Design review of an antibody Fv against a DUF3892 domain-containing protein from Chloroflexota

Target sequence (residues unprefixed below): MGTKKLDGLVEAVRYGPDGDIVAVRMYERRGPTYSDSKIISREELVKRLKKGQTIVAGERKMYLASTFQVRFPIRLAGEKGREKLVTTQETPPPHDQLDGVPVF

Starting Fv (heavy chain H: and light chain L:, each numbered sequentially): VH: EVQLQQSGPELEKPGASVKISCKASGYTFTEYAMNWVKQSNGKSLEWIGNILPVFDLTSYNQKFKGRATLTVDKSSSTAYMQLKSLTSEDSAVYYCARKAYGYSALDYWGQGTTLTVSS VL: DIQMTQSPASLSASVGETVTITCRASKNILNTLAWYQQKQGKSPQLLVYNANNLEEGVPSRFSGSGSGTQFSLKINSLQPEDFGSYYCQHVFKNRTTFGGGTKLEIK

Backbone model:
Amino acid sequence: MGTKKLDGLVEAVRYGPDGDIVAVRMYERRGPTYSDSKIISREELVKRLKKGQTIVAGERKMYLASTFQVRFPIRLAGEKGREKLVTTQETPPPHDQLDGVPVF
Amino acid sequence: EVQLQQSGPELEKPGASVKISCKASGYTFTEYAMNWVKQSNGKSLEWIGNILPVFDLTSYNQKFKGRATLTVDKSSSTAYMQLKSLTSEDSAVYYCARKAYGYSALDYWGQGTTLTVSS
Amino acid sequence: DIQMTQSPASLSASVGETVTITCRASKNILNTLAWYQQKQGKSPQLLVYNANNLEEGVPSRFSGSGSGTQFSLKINSLQPEDFGSYYCQHVFKNRTTFGGGTKLEIK
Repeated sequence: MGTKKLDGLVEAVRYGPDGDIVAVRMYERRGPTYSDSKIISREELVKRLKKGQTIVAGERKMYLASTFQVRFPIRLAGEKGREKLVTTQETPPPHDQLDGVPVF
Repeated sequence: EVQLQQSGPELEKPGASVKISCKASGYTFTEYAMNWVKQSNGKSLEWIGNILPVFDLTSYNQKFKGRATLTVDKSSSTAYMQLKSLTSEDSAVYYCARKAYGYSALDYWGQGTTLTVSS
Repeated sequence: DIQMTQSPASLSASVGETVTITCRASKNILNTLAWYQQKQGKSPQLLVYNANNLEEGVPSRFSGSGSGTQFSLKINSLQPEDFGSYYCQHVFKNRTTFGGGTKLEIK
């Protein structure tokens, strides 16, 4: 949990008609700073997580540059090739489920 | 300043179709979902659906699926709701409303468009 | 499917009184509830998001509370401009559900 810098912070999520995520809105690390938020597809988010990036859910603190409140990690759960995006669930749900993350 | 400007009142006959517009200004149109809400008899609010313009991704209330069609014109920052096979029960005020960026609420609303369906 | 049951359907109160409107969800919705005010002839306006956060510009006499299945909107020291209708609202995976509304009449 330690001292590793975050690679990304997801502030909001968009679900598709089937209940899986289609996109997230997140900030990305760029060296010592973070980008403005942008929309990242599910496919790209999964790709980054599989590369071992540390991506969390949380929010940016207003008026404080590059300051975030981290709430919980974002993980892949379940069988390879059929992973689901989750936060704290131990058992993979039938569809992606980021409980507590705002929907955009 | 965020503004949502809707098209004017509509009068239609049963069986017809109507298309209501909602022109957005003051924010990055493609990054926020646009929602549509029906208000019947000046009281009950009923969600019709929404569209996220960056992907043209829609979600619909089951009651309106097949009758309502949500589209956008990104170049004019305008959202549209088309409702077909009109009945007198579709007479209502229709609102567009923007989904807030960082929380699950509708933070800005259009002024409403009154639809009257009568024979 | 999540049902939102709002009560009371109507309420009369005097200026200066404190009133409470409630909203019950049929399932645990954590804190994902918003409150709206609609003055007669106007569009709804957001008052509270995430159950207890006041939207910018909303007077501090308004407060939201609750989590899980039980939520309340409290209006302290009622003012004449508070007349209108109030709605709770929940969002689950893009789907939006409104409560039935509460009409508040000021005497």

Every structure and binding outcome here came from computation, and none was measured in an experiment.

1. The takeaway for L:K93F was that predicted binding deteriorated. In the starting design, L:Lys93 of CDR-L3 lay against Tyr15 and hydrogen-bonded to the backbones of Gly19 and Asp96. The phenylalanine candidate could not be placed reliably on the target. Its ring has no hydrogen-bond donor, so losing those backbone links was a likely cause. The starting design remained the current lead.

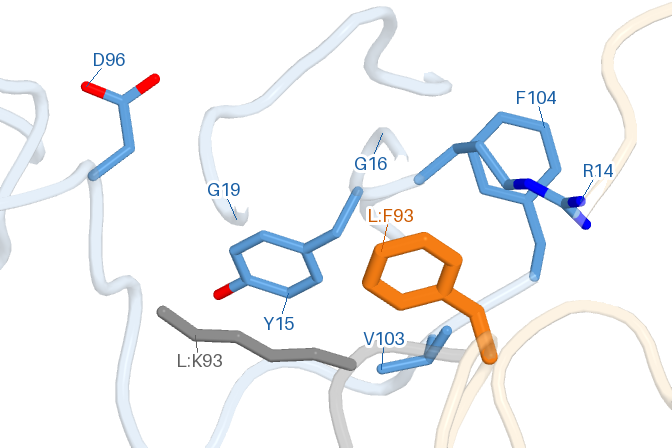
L:K93F overlaid on the earlier pose near Tyr15, Gly19 and Asp96, with the old side chain gray, the new one orange and target residues blue. Dashes in these pictures mark polar contacts in a single prediction; the description keeps to bonds found in a majority of the models.

2. H:V54I/L:K93I yielded a binder predicted to grip the target less firmly than the current lead. H:Val54 in CDR-H2 had only grazed Ile39, whereas L:Lys93 had made backbone hydrogen bonds that an isoleucine side chain cannot supply. The lysine was the likelier loss, but the mutations came together and the modelled pose was uncertain. Neither was kept.

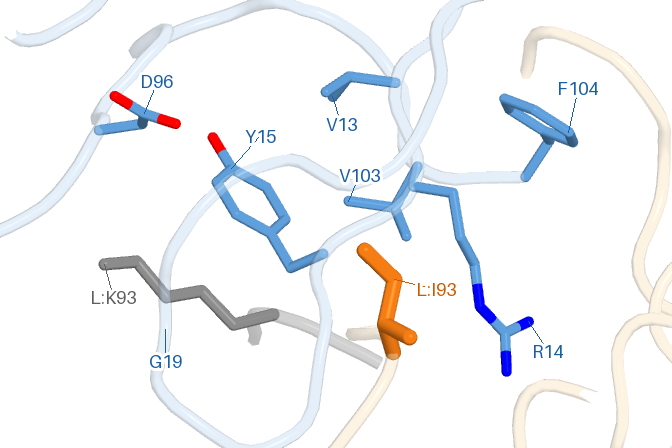
L:K93I overlaid on the earlier pose near Tyr15, Gly19 and Asp96.

3. With H:L57D, predicted binding went up. H:Leu57 in CDR-H2 had rested against Val22 and hydrogen-bonded through its backbone to Arg14. Aspartate preserved both interactions and added a salt bridge to Arg14. Pairing a carboxylate with the arginine's positive charge, without giving up the existing contacts, probably explained the gain. This candidate became the current lead.

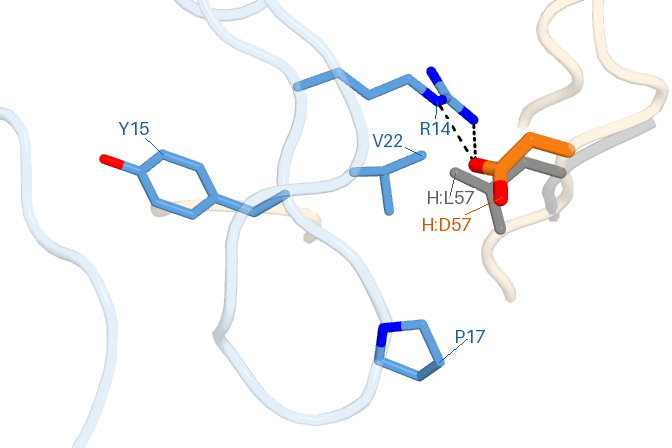
H:L57D beside Arg14, Tyr15, Pro17 and Val22.

4. Once H:Y103M/L:K93Y was introduced, the modelled interaction weakened sharply. H:Tyr103 in CDR-H3 had only brushed Pro102 and Val103, while L:Lys93 had bridged two target loops. No dependable pose emerged. Tyrosine's hydroxyl may have been a poor substitute for a charged amine on a flexible chain, though the methionine could also have contributed. The pair was discarded.

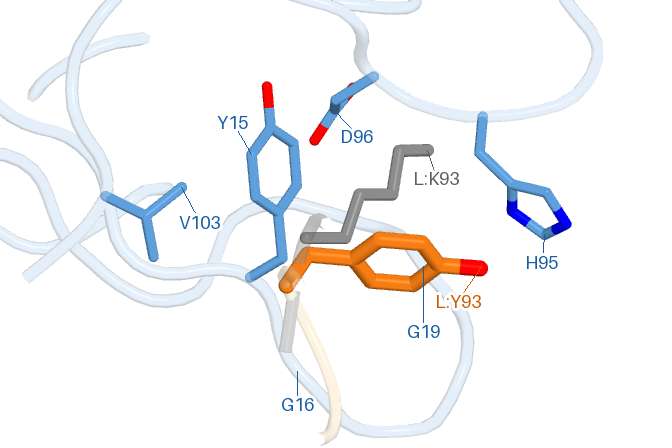
L:K93Y near Tyr15, Gly19 and Asp96.

5. For H:Y32I/H:S59D, predicted binding held about steady. H:Tyr32 in CDR-H1 had skimmed Arg25, and isoleucine made no lasting contact. H:Ser59 in CDR-H2 had lightly touched Arg14 and Tyr15; aspartate instead settled against Pro17, forming no salt bridge to the arginine. L:Asn94 also lost its packing on Gly16. These small changes may have cancelled out, and the current lead stood.

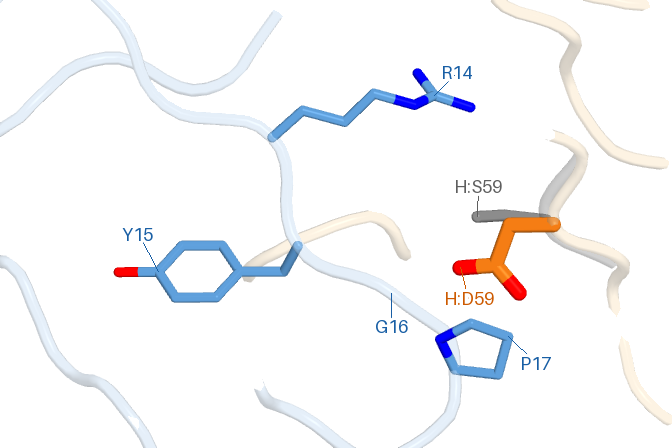
H:S59D beside Arg14, Tyr15, Gly16 and Pro17.

6. H:L52I gave a binder expected to hold the target far less firmly. H:Leu52 in CDR-H2 had packed against both Arg14 and Phe104, and the isoleucine candidate had no trustworthy pose. The two residues share size and hydrophobicity, but isoleucine branches closer to the backbone, which suggested that shape mattered here. Leucine was retained.

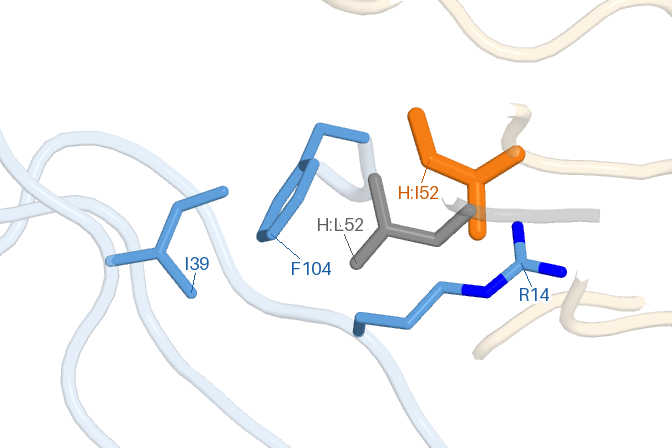
H:L52I among Arg14, Ile39 and Phe104.

7. With H:N50E/L:K93I, computed binding fell steeply. H:Asn50 in CDR-H2 had hydrogen-bonded to Arg14. Glutamate could in principle pair with that arginine, but it is longer, and it arrived together with the loss of the L:Lys93 amine. The pose was too uncertain to show new contacts, and glutamate's own effect remained unknown. Both mutations were dropped.

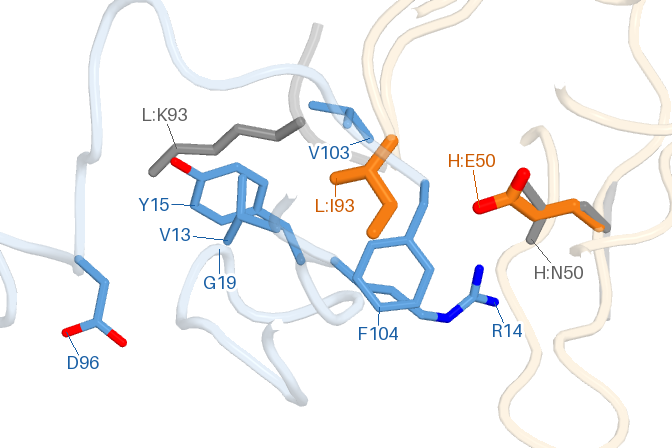
L:K93I and H:N50E overlaid on the earlier pose near Arg14, Tyr15, Gly19 and Asp96.

8. After H:D57K/L:K93D, the predicted interaction was much weaker. Both mutations reversed a charge: lysine replaced the aspartate paired with Arg14, and aspartate replaced the lysine bonded to the Gly19 and Asp96 backbones. The complex could not be modelled with confidence. Electrostatic repulsion was plausible at either site, and neither mutation was adopted.

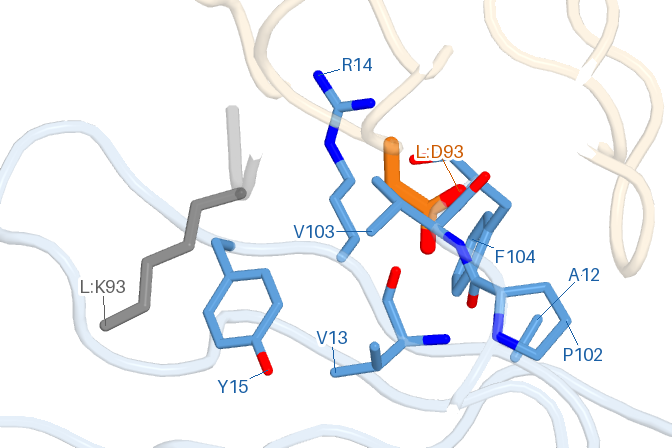
L:K93D overlaid on the earlier pose near Arg14, Tyr15, Val103 and Phe104.

9. The result for H:I51L/L:K93H was a large deterioration in predicted binding. H:Ile51 in CDR-H2 had made only glancing contact with Arg14. Histidine can donate hydrogen bonds, but it is shorter than lysine and mostly neutral, so it may have failed to reach Gly19 and Asp96. Without a reliable pose, the two effects could not be separated. The current lead was unchanged.

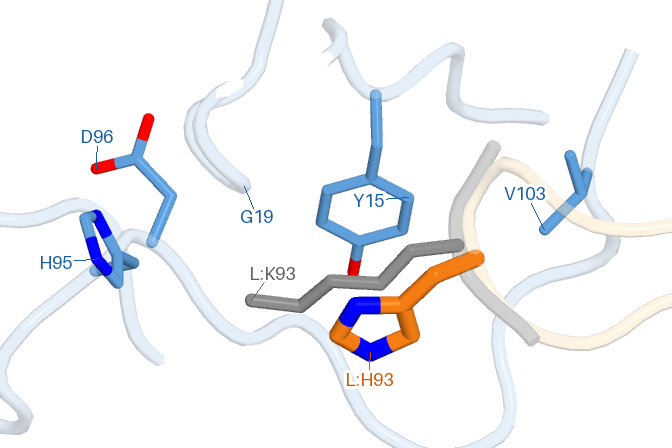
L:K93H near Tyr15, Gly19, His95 and Asp96.

10. H:D56G/L:L30K produced a binder predicted to grip more firmly. Position 56 in CDR-H2 had no persistent target contact before or after. In CDR-L1, L:Leu30 had grazed Gly100, and lysine grazed Asp99 instead. The contacts did not explain the gain, although longer-range attraction to Asp99 or a more relaxed CDR-H2 turn was conceivable. Both mutations were carried forward.

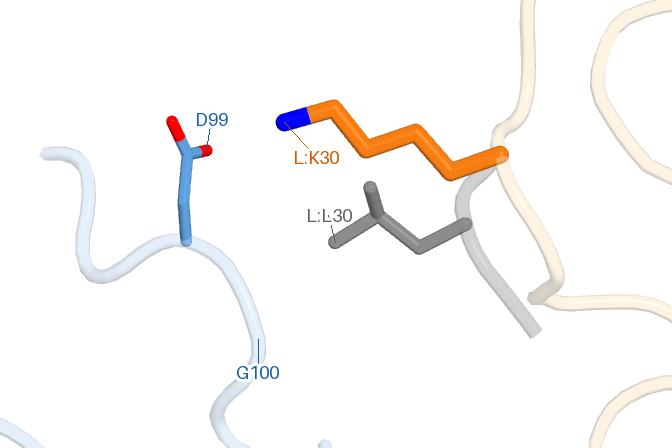
L:L30K beside Asp99 and Gly100.

11. With H:T58V/H:G102K, predicted binding stayed roughly put. Position 58 in CDR-H2 brushed Pro17 either way. In CDR-H3, H:Gly102 had just touched the target's Pro102, while lysine packed against Glu11 and formed a salt bridge with it. H:Tyr101 gained a hydrogen bond to Arg25 but lost its own packing on Glu11, so the candidate may have merely traded contacts. It was not kept.

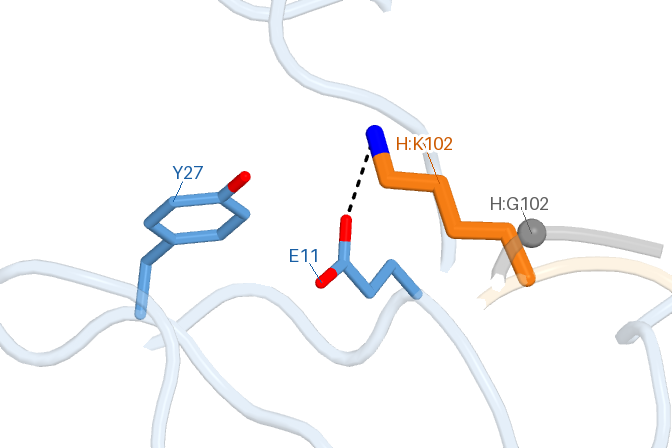
H:G102K beside Glu11 and Tyr27.

12. Once H:K99L/H:G102N was introduced, the modelled interaction strengthened. In CDR-H3, leucine packed on Phe104 as H:Lys99 had, and asparagine, like glycine, only skimmed Pro102. H:Tyr101 gained packing on Phe104 and lost its hydrogen bond to Ser37, while H:Glu31 gained a salt bridge to Arg25. Removing a charge beside an aromatic ring may have helped, but neither mutation was tested alone. This became the current lead.

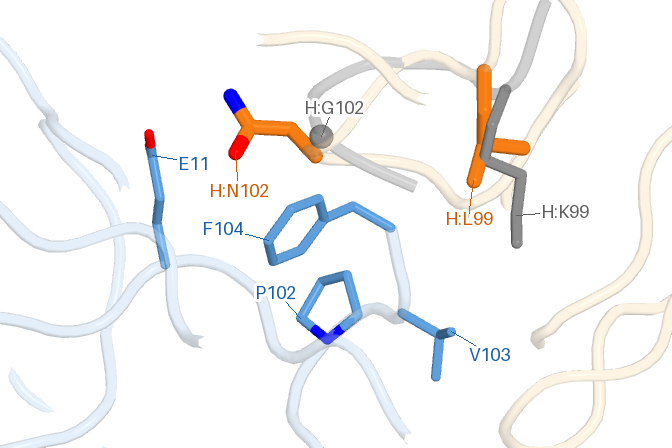
H:K99L and H:G102N near Glu11, Pro102, Val103 and Phe104.

13. For H:N102F/L:K93Y, predicted binding deteriorated severely. Phenylalanine lost the asparagine's faint contact with Pro102. Tyrosine still lay against Tyr15, but the hydrogen bonds to Gly19 and Asp96 disappeared, while L:Asn94 gained one to the Gly16 backbone. This suggested that packing alone was insufficient at L:93, although the phenylalanine may have added to the cost. Both were rejected.

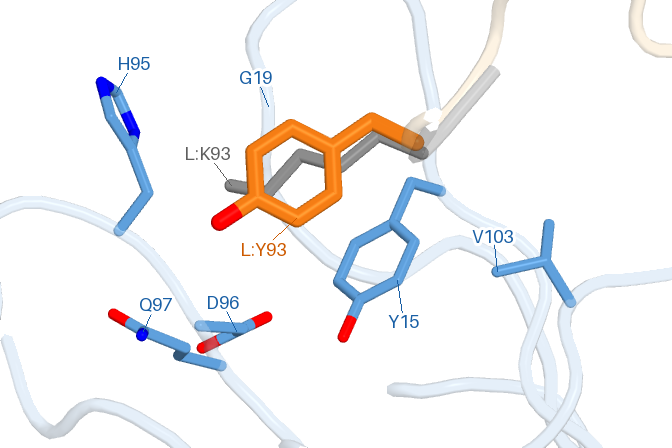
L:K93Y among Tyr15, Gly19, Asp96 and Gln97.

14. H:T58A/L:K93G yielded a binder with a far looser predicted grip. Alanine gave up a marginal contact with Pro17. Glycine lost the lysine's packing and hydrogen bonds, and merely brushed Val103. H:Tyr101 regained its bond to Ser37 but left Phe104, and H:Asp57 stopped packing on Arg14. Removing the lysine probably disturbed the wider interface, and the current lead stayed.

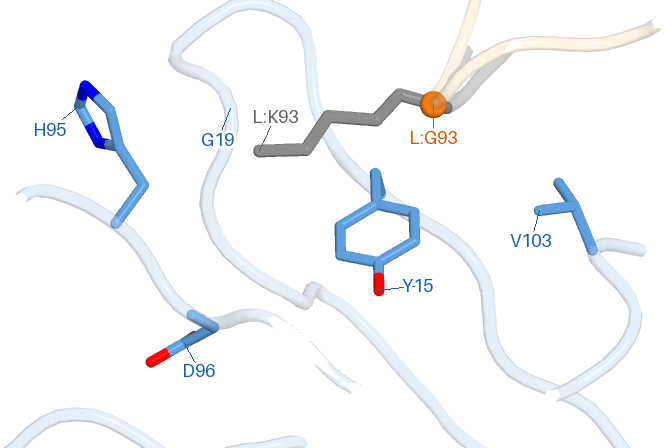
L:K93G near Tyr15, Gly19, Asp96 and Val103.

15. With H:V54A/L:F92Y, computed binding was essentially unchanged. Alanine grazed Ile39 as valine had, and neither aromatic residue at position 92 of CDR-L3 made a stable target contact. H:Phe55 picked up packing on Val22. Both mutated positions appeared peripheral, and the pair was not adopted.

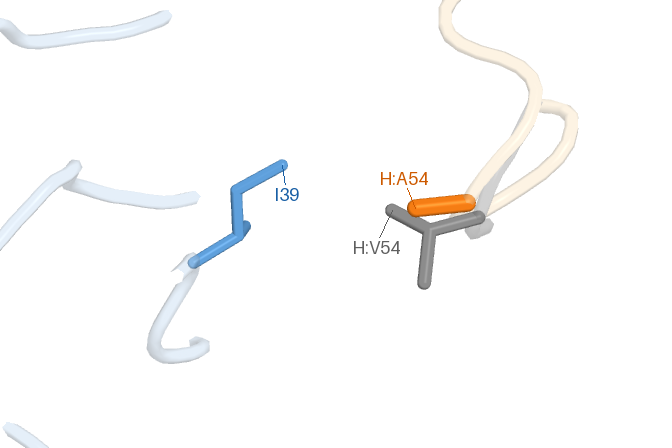
H:V54A beside Ile39.

16. After H:L99F, the predicted interaction weakened. Phenylalanine still packed on Phe104, and new contacts joined H:Phe55 to Ile40 and H:Tyr101 to Glu11. However, H:Ser104 lost its hydrogen bond to the Val103 backbone, L:Lys93 lost its bond to Gly19, and H:Asp57 no longer packed on Arg14. The larger ring probably shifted the binder away from these partners, so leucine stayed.

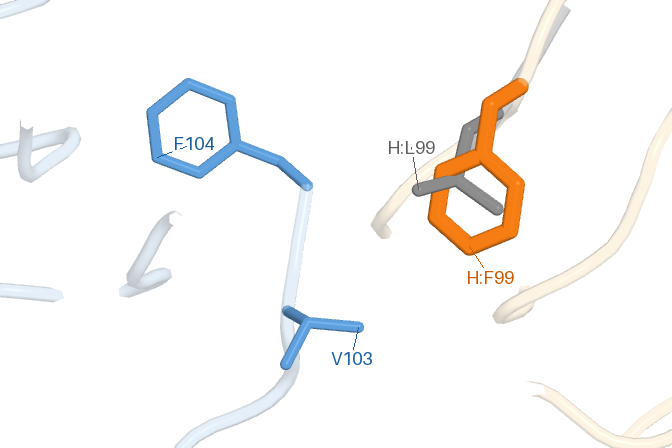
H:L99F beside Val103 and Phe104.

17. The takeaway for H:F55L/L:V91I was that predicted binding improved. H:Phe55 in CDR-H2 had packed on Ala23 and Ile39, whereas leucine only brushed Arg14, Val22 and Ala23. In CDR-L3, isoleucine touched Val103 more lightly than valine had. Elsewhere, H:Leu99 gained packing on Val103, and H:Tyr101 gained hydrogen bonds to Ser37 and, through its backbone, Arg25, while leaving Glu11. H:Glu31 lost its hydrogen bond and salt bridge to Arg25. Since both mutated sites loosened, the benefit may have come from better seating of CDR-H3. Both mutations entered the current lead.

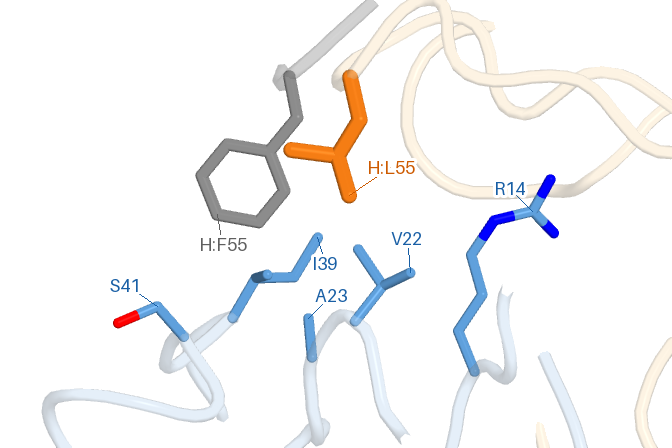
H:F55L among Arg14, Val22, Ala23 and Ile39.

18. H:V54A/L:F92Y, now on this lead, gave a binder predicted to grip about as firmly. Position 54 still skimmed Ile39, and both phenylalanine and tyrosine at L:92 grazed Gln97. H:Leu55 gained packing on Ile39 and L:Lys93 a hydrogen bond to Gln97, without apparent benefit. The mutations were again left out.

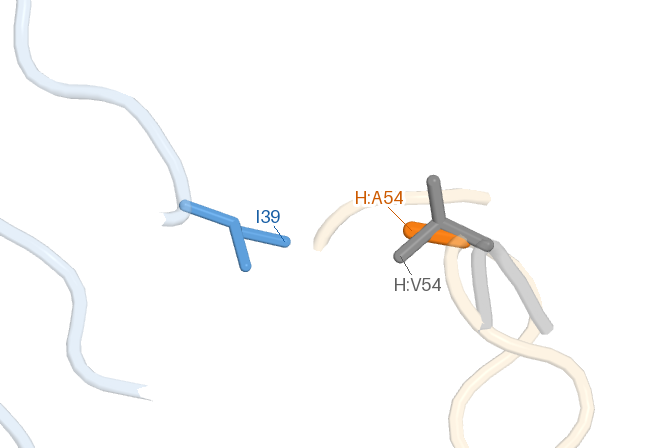
H:V54A next to Ile39.

The best design overall was candidate 17, which carried H:F55L/H:D56G/H:L57D/H:K99L/H:G102N/L:L30K/L:V91I. It had a confidently modelled interface and was predicted to bind far better than the start.

Final sequence: VH: EVQLQQSGPELEKPGASVKISCKASGYTFTEYAMNWVKQSNGKSLEWIGNILPVLGDTSYNQKFKGRATLTVDKSSSTAYMQLKSLTSEDSAVYYCARLAYNYSALDYWGQGTTLTVSS VL: DIQMTQSPASLSASVGETVTITCRASKNIKNTLAWYQQKQGKSPQLLVYNANNLEEGVPSRFSGSGSGTQFSLKINSLQPEDFGSYYCQHIFKNRTTFGGGTKLEIK

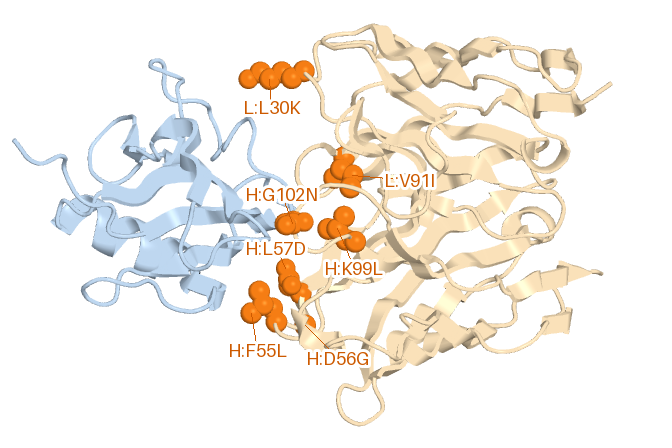
The whole final complex, with the target pale blue, the binder pale orange and side chains that differ from the start as orange spheres.

The predictions favored an interface built around Arg14, the Tyr15 region, Arg25 and the target's C-terminus. Arg14 was best served by aspartate at H:57 for a salt bridge, with H:Asn50 supplying a hydrogen bond and H:Leu52 packing against it and Phe104. At L:93 they favored lysine, which lay along Tyr15 beside L:Asn94 and bonded to the Gly19 and Asp96 backbones. Val103 and Phe104 suited a medium-sized aliphatic residue at H:99, with H:Ser104 bonding to the Val103 backbone. H:Tyr101 engaged Arg25 and Ser37, although neither it, H:Ser104 nor L:Asn94 was ever varied.

The predictions argued against isoleucine at H:52, phenylalanine at H:99 and replacing L:Lys93. Every candidate lacking that lysine fared worse, though only phenylalanine was tested alone. A positive charge at H:57 also looked unfavorable, on evidence from a paired mutation. Added contacts at Glu11, Pro17 or Gln97 brought no clear predicted gain, so the models favored preserving the central hydrogen bonds and leucine packing over extending the rim.